Student: The target is a restriction system protein from Acidiphilium rubrum: MSGPGVARRRAGNCGMLLAGRGWSVQATRTTGDYGADIVAERDGVRLVVQCKRWSNAAGVTAVQEAHAAIAFYGAHRAAVMATSGFTRAAEALAGTTGTALIVPGRHDLDRVLGQ

The starting minibinder is: DLTIVEVGLIFIGIAIFIHEARKTGKGDLNEIKDLIKASKKIAKLAKKKAKDLEKASDPDDDAIREWKNARKTAKRNIKDLKALYADLKAQ

Here is the predicted structure of the unmutated complex.
Amino acid sequence: MSGPGVARRRAGNCGMLLAGRGWSVQATRTTGDYGADIVAERDGVRLVVQCKRWSNAAGVTAVQEAHAAIAFYGAHRAAVMATSGFTRAAEALAGTTGTALIVPGRHDLDRVLGQ
Amino acid sequence: DLTIVEVGLIFIGIAIFIHEARKTGKGDLNEIKDLIKASKKIAKLAKKKAKDLEKASDPDDDAIREWKNARKTAKRNIKDLKALYADLKAQ
Repeated sequence: MSGPGVARRRAGNCGMLLAGRGWSVQATRTTGDYGADIVAERDGVRLVVQCKRWSNAAGVTAVQEAHAAIAFYGAHRAAVMATSGFTRAAEALAGTTGTALIVPGRHDLDRVLGQ
Repeated sequence: DLTIVEVGLIFIGIAIFIHEARKTGKGDLNEIKDLIKASKKIAKLAKKKAKDLEKASDPDDDAIREWKNARKTAKRNIKDLKALYADLKAQ
């Protein structure tokens, strides 16, 4: 694996935000492969993250894929980062599954992911 | 009728089921057939829900997109479950 700079650039802005908060970040082998773009680790916690930079709010599918990725990557939790927010249905599914929902710049990553 | 959130929960279960069956090389063939049947029902429901929402005088574009995406996922699941069934039966 290349150094941290290469991993952050490949993982994009989502990866940079997590790395800035002390997460060790690796991009998955293919974007969207097994429902996650990033695997992040901090303090023994393994997080799978799906990153959405679309003009539309992220929906149920994003949450469903991120949560299922927990099993694929042996993670403890899933998160979805979406620049345009989330549908009400996505929020409901995330509440049921314990999936973290993050709008970059609007959420405190340590508070949302520290639980 | 199932809500979109309940469909999402079912899709999580199916994705995990397929992953575990592929990882172990084992799975209950009758359960796979049941999941194919359930996925076909969800595809029909999602098509109907999207179509009904498109007819509304004030269409909810987010809800329409949710159901269209659910239909796509259901159809992918049918394909993947059929492939899994065939692979396991051939063993």

Tutor: All structures and binding effects here are computed predictions, not measurements.

Student: Should the binder mutations L9A and A15D be avoided?

Tutor: As a pair, yes; predicted binding drops. In helix 1, L9 rests against target L93 and T96, whereas A9 only grazes L93. D15 gains a hydrogen bond to target Q64, but shortening one side chain and possibly burying a charge may cost more. The starting design remains the incumbent.

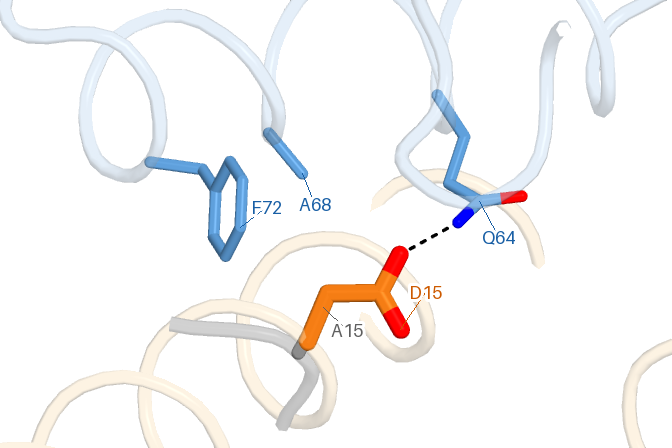
A15D beside target Q64, A68 and F72, with the old side chain gray, the new one orange and target residues blue. Only one of the repeated predictions is pictured each time, with dashes for its possible hydrogen bonds; the description keeps to bonds found in a majority of the models.

Student: Is L9A with H19Y expected to be affinity-enhancing or affinity-reducing?

Tutor: Expected to be reducing. A9 again falls short of target T96. Further along helix 1, H19 touches target A71 and F72, while Y19 keeps only F72. Either loss could matter.

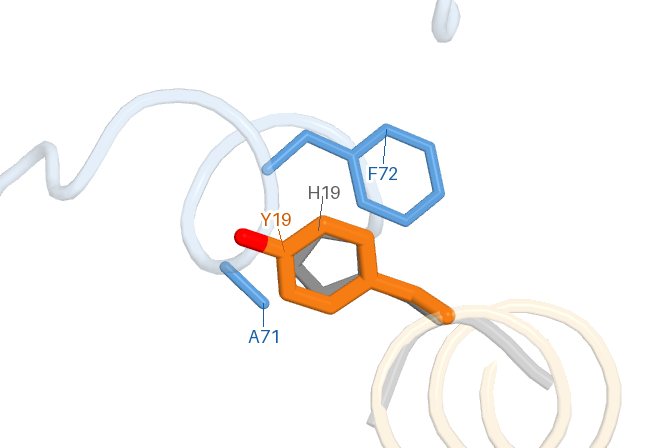
H19Y with target A71 and F72.

Student: True or false: G8I with E66D strengthens binding.

Tutor: False; predicted binding is far weaker, with no reliable placement. E66, in helix 3, hydrogen-bonds to target T87 and the backbone of V60, and aspartate may be too short for that. Isoleucine could also crowd the spot where G8 skims target V60, Q64 and L93.

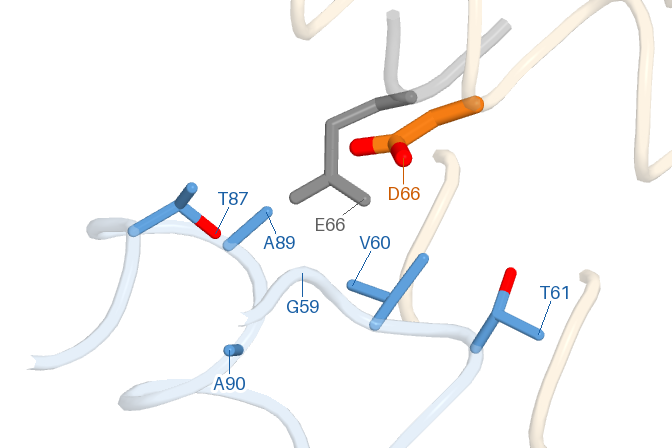
E66D with target G59, V60, T61 and T87.

Student: Should I4F with R76K be avoided?

Tutor: Yes, modelled binding falls. Position 4, early in helix 1, trades target V60 for A89, which binder V5 stops touching. In helix 3, K76 keeps the positive charge but loses arginine's salt bridge to target E65, perhaps for lack of reach.

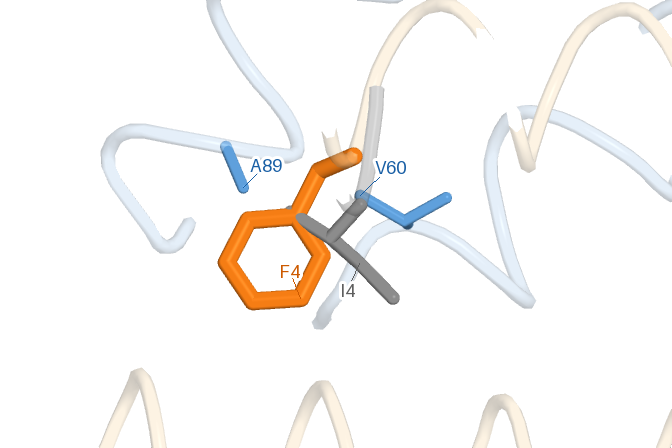
I4F with target V60 and A89.

Student: Would D1Q with N77Y raise or lower affinity?

Tutor: It is expected to raise it, and this candidate becomes the incumbent. Neither residue at position 1 holds steady contact with the target. Nor does N77 in helix 3, but the longer Y77 hydrogen-bonds to target Q64. That is the likelier cause, though the mutations come together.

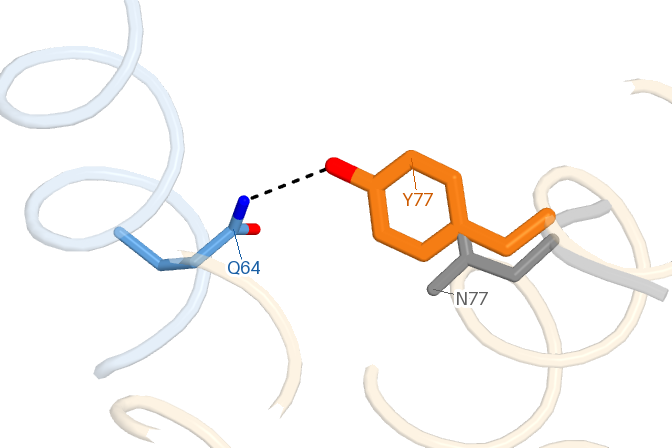
N77Y with target Q64.

Student: True or false: I12R with D62E improves binding.

Tutor: False; the prediction is much worse, and the binder finds no clear position. I12 in helix 1 lies against target Q64 and H67, where a long, charged arginine may fit poorly. Lengthening D62, which meets target T87 from helix 3, could also contribute.

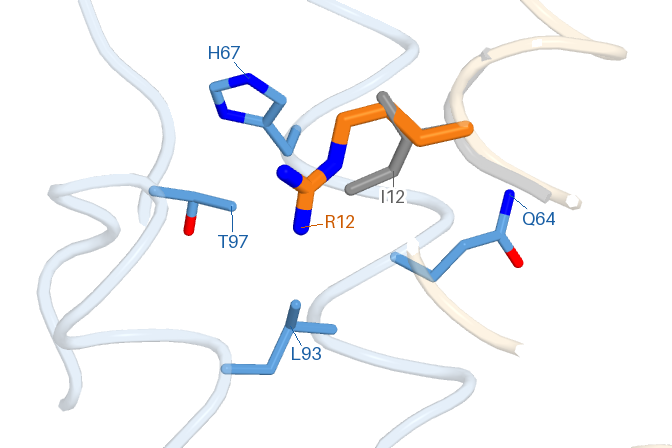
I12R overlaid on the incumbent's pose, with target Q64, H67, L93 and T97.

Student: Should I avoid D62Y with E66Y?

Tutor: Yes, predicted binding falls sharply, leaving no dependable arrangement. Both acidic residues sit against target T87. Bulky rings may not fit there, and tyrosine is unlikely to reproduce E66's hydrogen bonds.

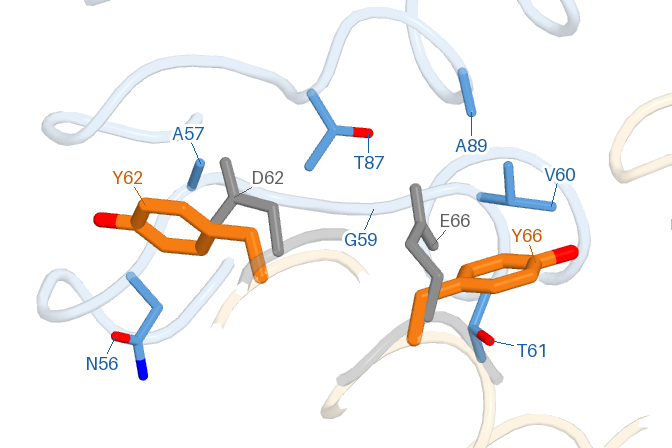
D62Y and E66Y overlaid on the incumbent's pose, with target N56, G59, V60 and T87.

Student: Is G8M alone expected to enhance or reduce affinity?

Tutor: To reduce it. Methionine presses against target V60, Q64 and L93, which glycine only brushes, but binder V5 loses target A89 and binder R65 loses target N56. The added bulk may prop the binder away.

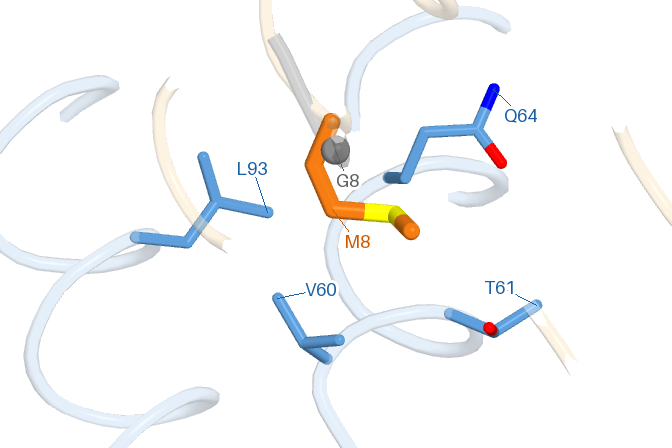
G8M with target V60, T61, Q64 and L93.

Student: True or false: T73I with R76M tightens binding.

Tutor: False; computed binding is far weaker. In helix 3, I73 meets target T61 more fully than threonine does, but uncharged M76 cannot keep the salt bridge to target E65. Binder H19 also loses a hydrogen bond to the backbone of target A71.

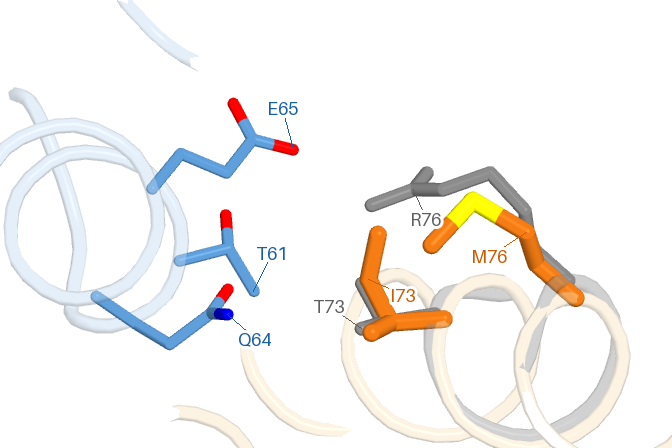
T73I and R76M with target T61, Q64 and E65.

Student: Should G8E with R65N be avoided?

Tutor: Yes, predicted binding drops steeply, and the placement becomes uncertain. Glutamate brings bulk and charge near the hydrophobic target V60 and L93. Shortening R65 in helix 3 may also forfeit its contact with target N56.

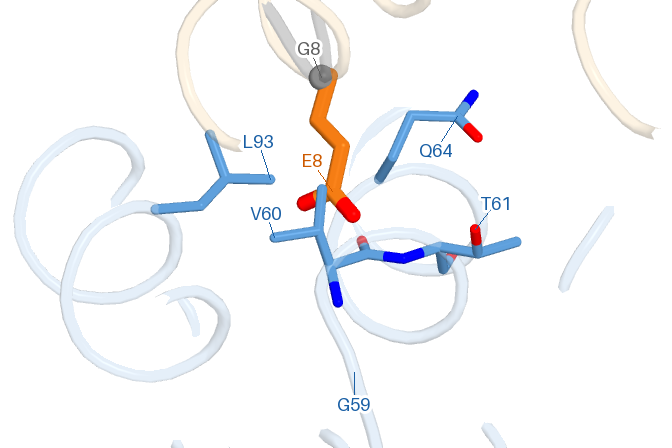
G8E overlaid on the incumbent's pose, with target V60, Q64 and L93.

Student: Is F11R expected to be affinity-enhancing or affinity-reducing?

Tutor: Expected to be strongly reducing. F11 in helix 1 lies against target Q64. Arginine keeps that contact and adds hydrogen bonds to target T61 and Q64, so the contacts alone don't explain the loss. Perhaps those bonds cannot repay stripping water from a charged group.

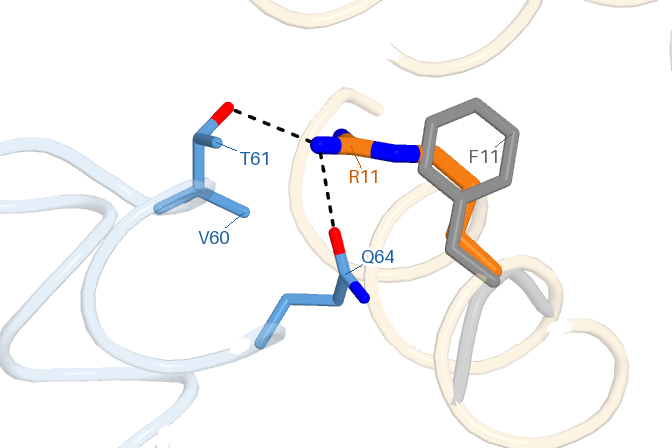
F11R with target V60, T61 and Q64.

Student: True or false: I12V with Y77Q strengthens binding.

Tutor: False; it is predicted to be much weaker, with no trustworthy binding mode. Valine may underfill the space beside target Q64 and H67, while glutamine may not reach Q64 as tyrosine does. Their effects cannot be separated.

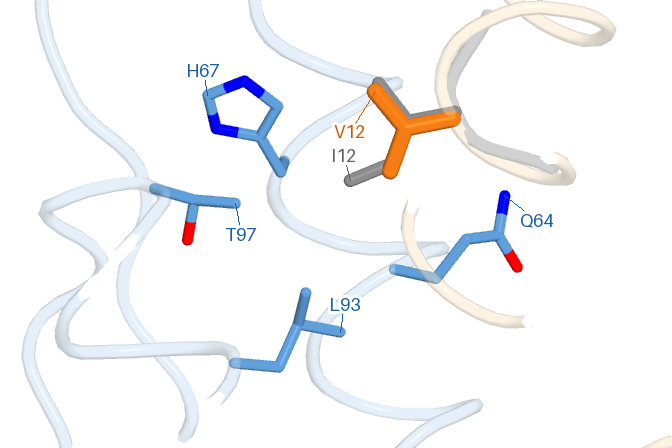
I12V with target Q64, H67, L93 and T97.

Student: Should H19V with R65M be avoided?

Tutor: No, the pair boosts predicted binding and gives the new incumbent. V19 keeps hydrophobic contact with target A71 and F72, and binder K23 takes over histidine's hydrogen bond to the A71 backbone. M65 only grazes target N56 and its surroundings, making less contact with N56 than arginine. Neither mutation can take sole credit.

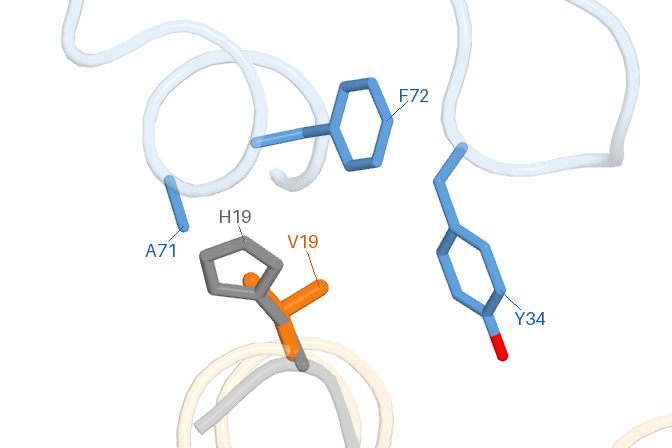
H19V with target Y34, A71 and F72.

Student: On this incumbent, would G8M enhance or reduce affinity?

Tutor: Again it is expected to reduce it. Methionine fills in against target V60, Q64 and L93, and binder V5 once more loses target A89. The repeat suggests that helix 1 needs glycine's close approach.

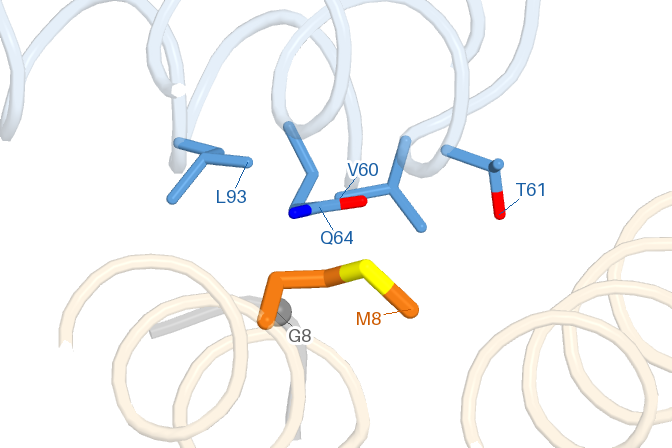
G8M with target V60, T61, Q64 and L93.

Student: True or false: R76E improves binding.

Tutor: False; modelled binding weakens. R76 now forms salt bridges with target D33 and E65, whereas E76 makes no lasting contact. Those acidic neighbors probably repel it.

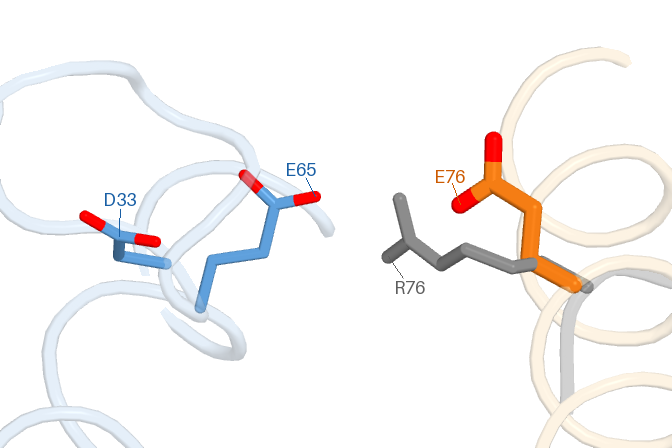
R76E with target D33 and E65.

Student: Should I avoid I4M with Y77L?

Tutor: Yes, predicted binding declines. M4 keeps target V60 and reaches A89, which binder V5 loses. Y77 leans on target Y34 and hydrogen-bonds to Q64; leucine cannot make that bond and scarcely meets Y34. New contacts from binder I16 and V19 apparently don't compensate.

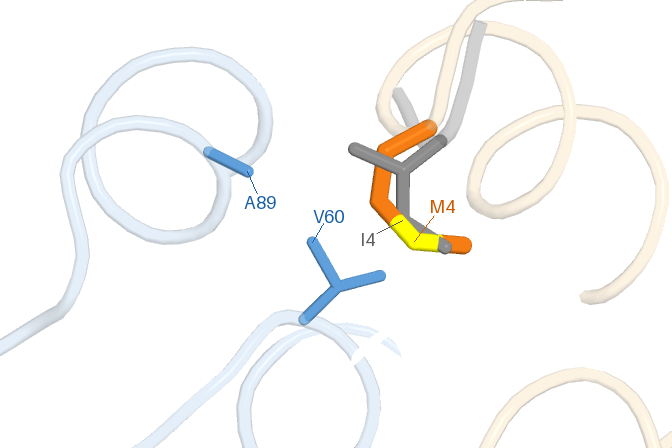
I4M with target V60 and A89.

Student: Is E66Q expected to be affinity-enhancing or affinity-reducing?

Tutor: Expected to be strongly reducing, with no convincing placement left. Glutamine is about glutamate's size, but replaces the charged carboxylate with a neutral amide. The target's V60 backbone and T87 hydroxyl probably need the stronger hydrogen-bond acceptor.

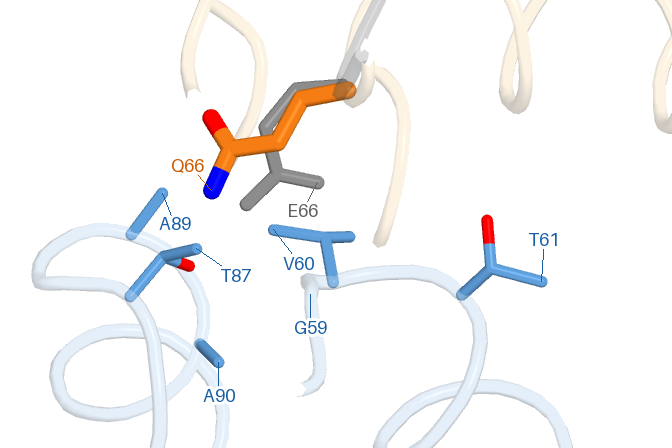
E66Q overlaid on the incumbent's pose, with target G59, V60, T61 and T87.

Student: True or false: L9K strengthens binding.

Tutor: True, predicted binding improves, and the mutation is kept. In the incumbent, L9 contacts target L93; K9 lies against T96 instead, and binder V19 gains target Y34. Unlike alanine, lysine offers a long hydrocarbon stem, and its charged tip can plausibly stay in water.

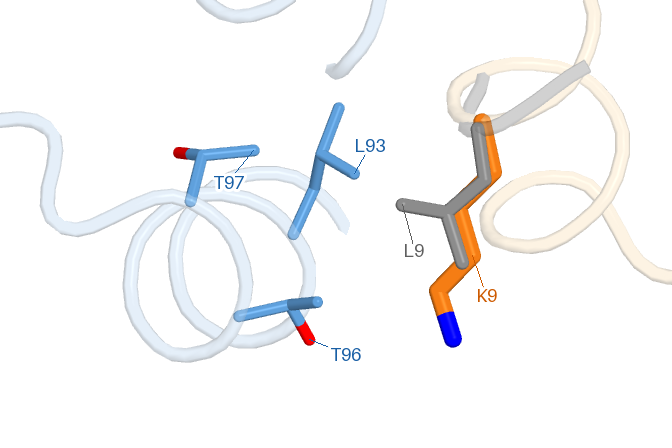
L9K with target L93, T96 and T97.

Student: Which design is best overall, and what does this target want?

Tutor: That last candidate, carrying D1Q, L9K, H19V, R65M and N77Y, is predicted to bind far better than the start: QLTIVEVGKIFIGIAIFIVEARKTGKGDLNEIKDLIKASKKIAKLAKKKAKDLEKASDPDDDAIMEWKNARKTAKRYIKDLKALYADLKAQ

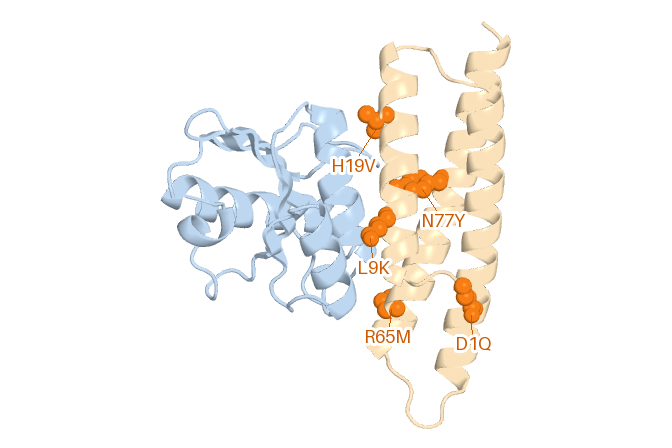
The final complex, with the target pale blue, the binder pale orange and side chains that differ from the start as orange spheres.

Tutor: The predictions favor a largely hydrophobic face on binder helix 1: I4 against target V60, V5 against A89 and L93, F11 and I12 around Q64, and I16 and V19 toward A68, A71 and F72. They also favor glycine at binder position 8 and lysine at 9, with K23 bonding to the backbone of target A71.

On helix 3, they favor specific polar partners: E66 for the target's V60 backbone and T87, R76 for the acidic patch around target D33, and Y77 for target Y34 and Q64.

They disfavor bulk at binder position 8, arginine at 11, and even the mild change to glutamine at 66. Every candidate replacing I4, I12, R76 or Y77 also fares worse, though of these positions only 76 is changed on its own. Extra contacts alone do not ensure better predicted binding, as G8M and F11R show.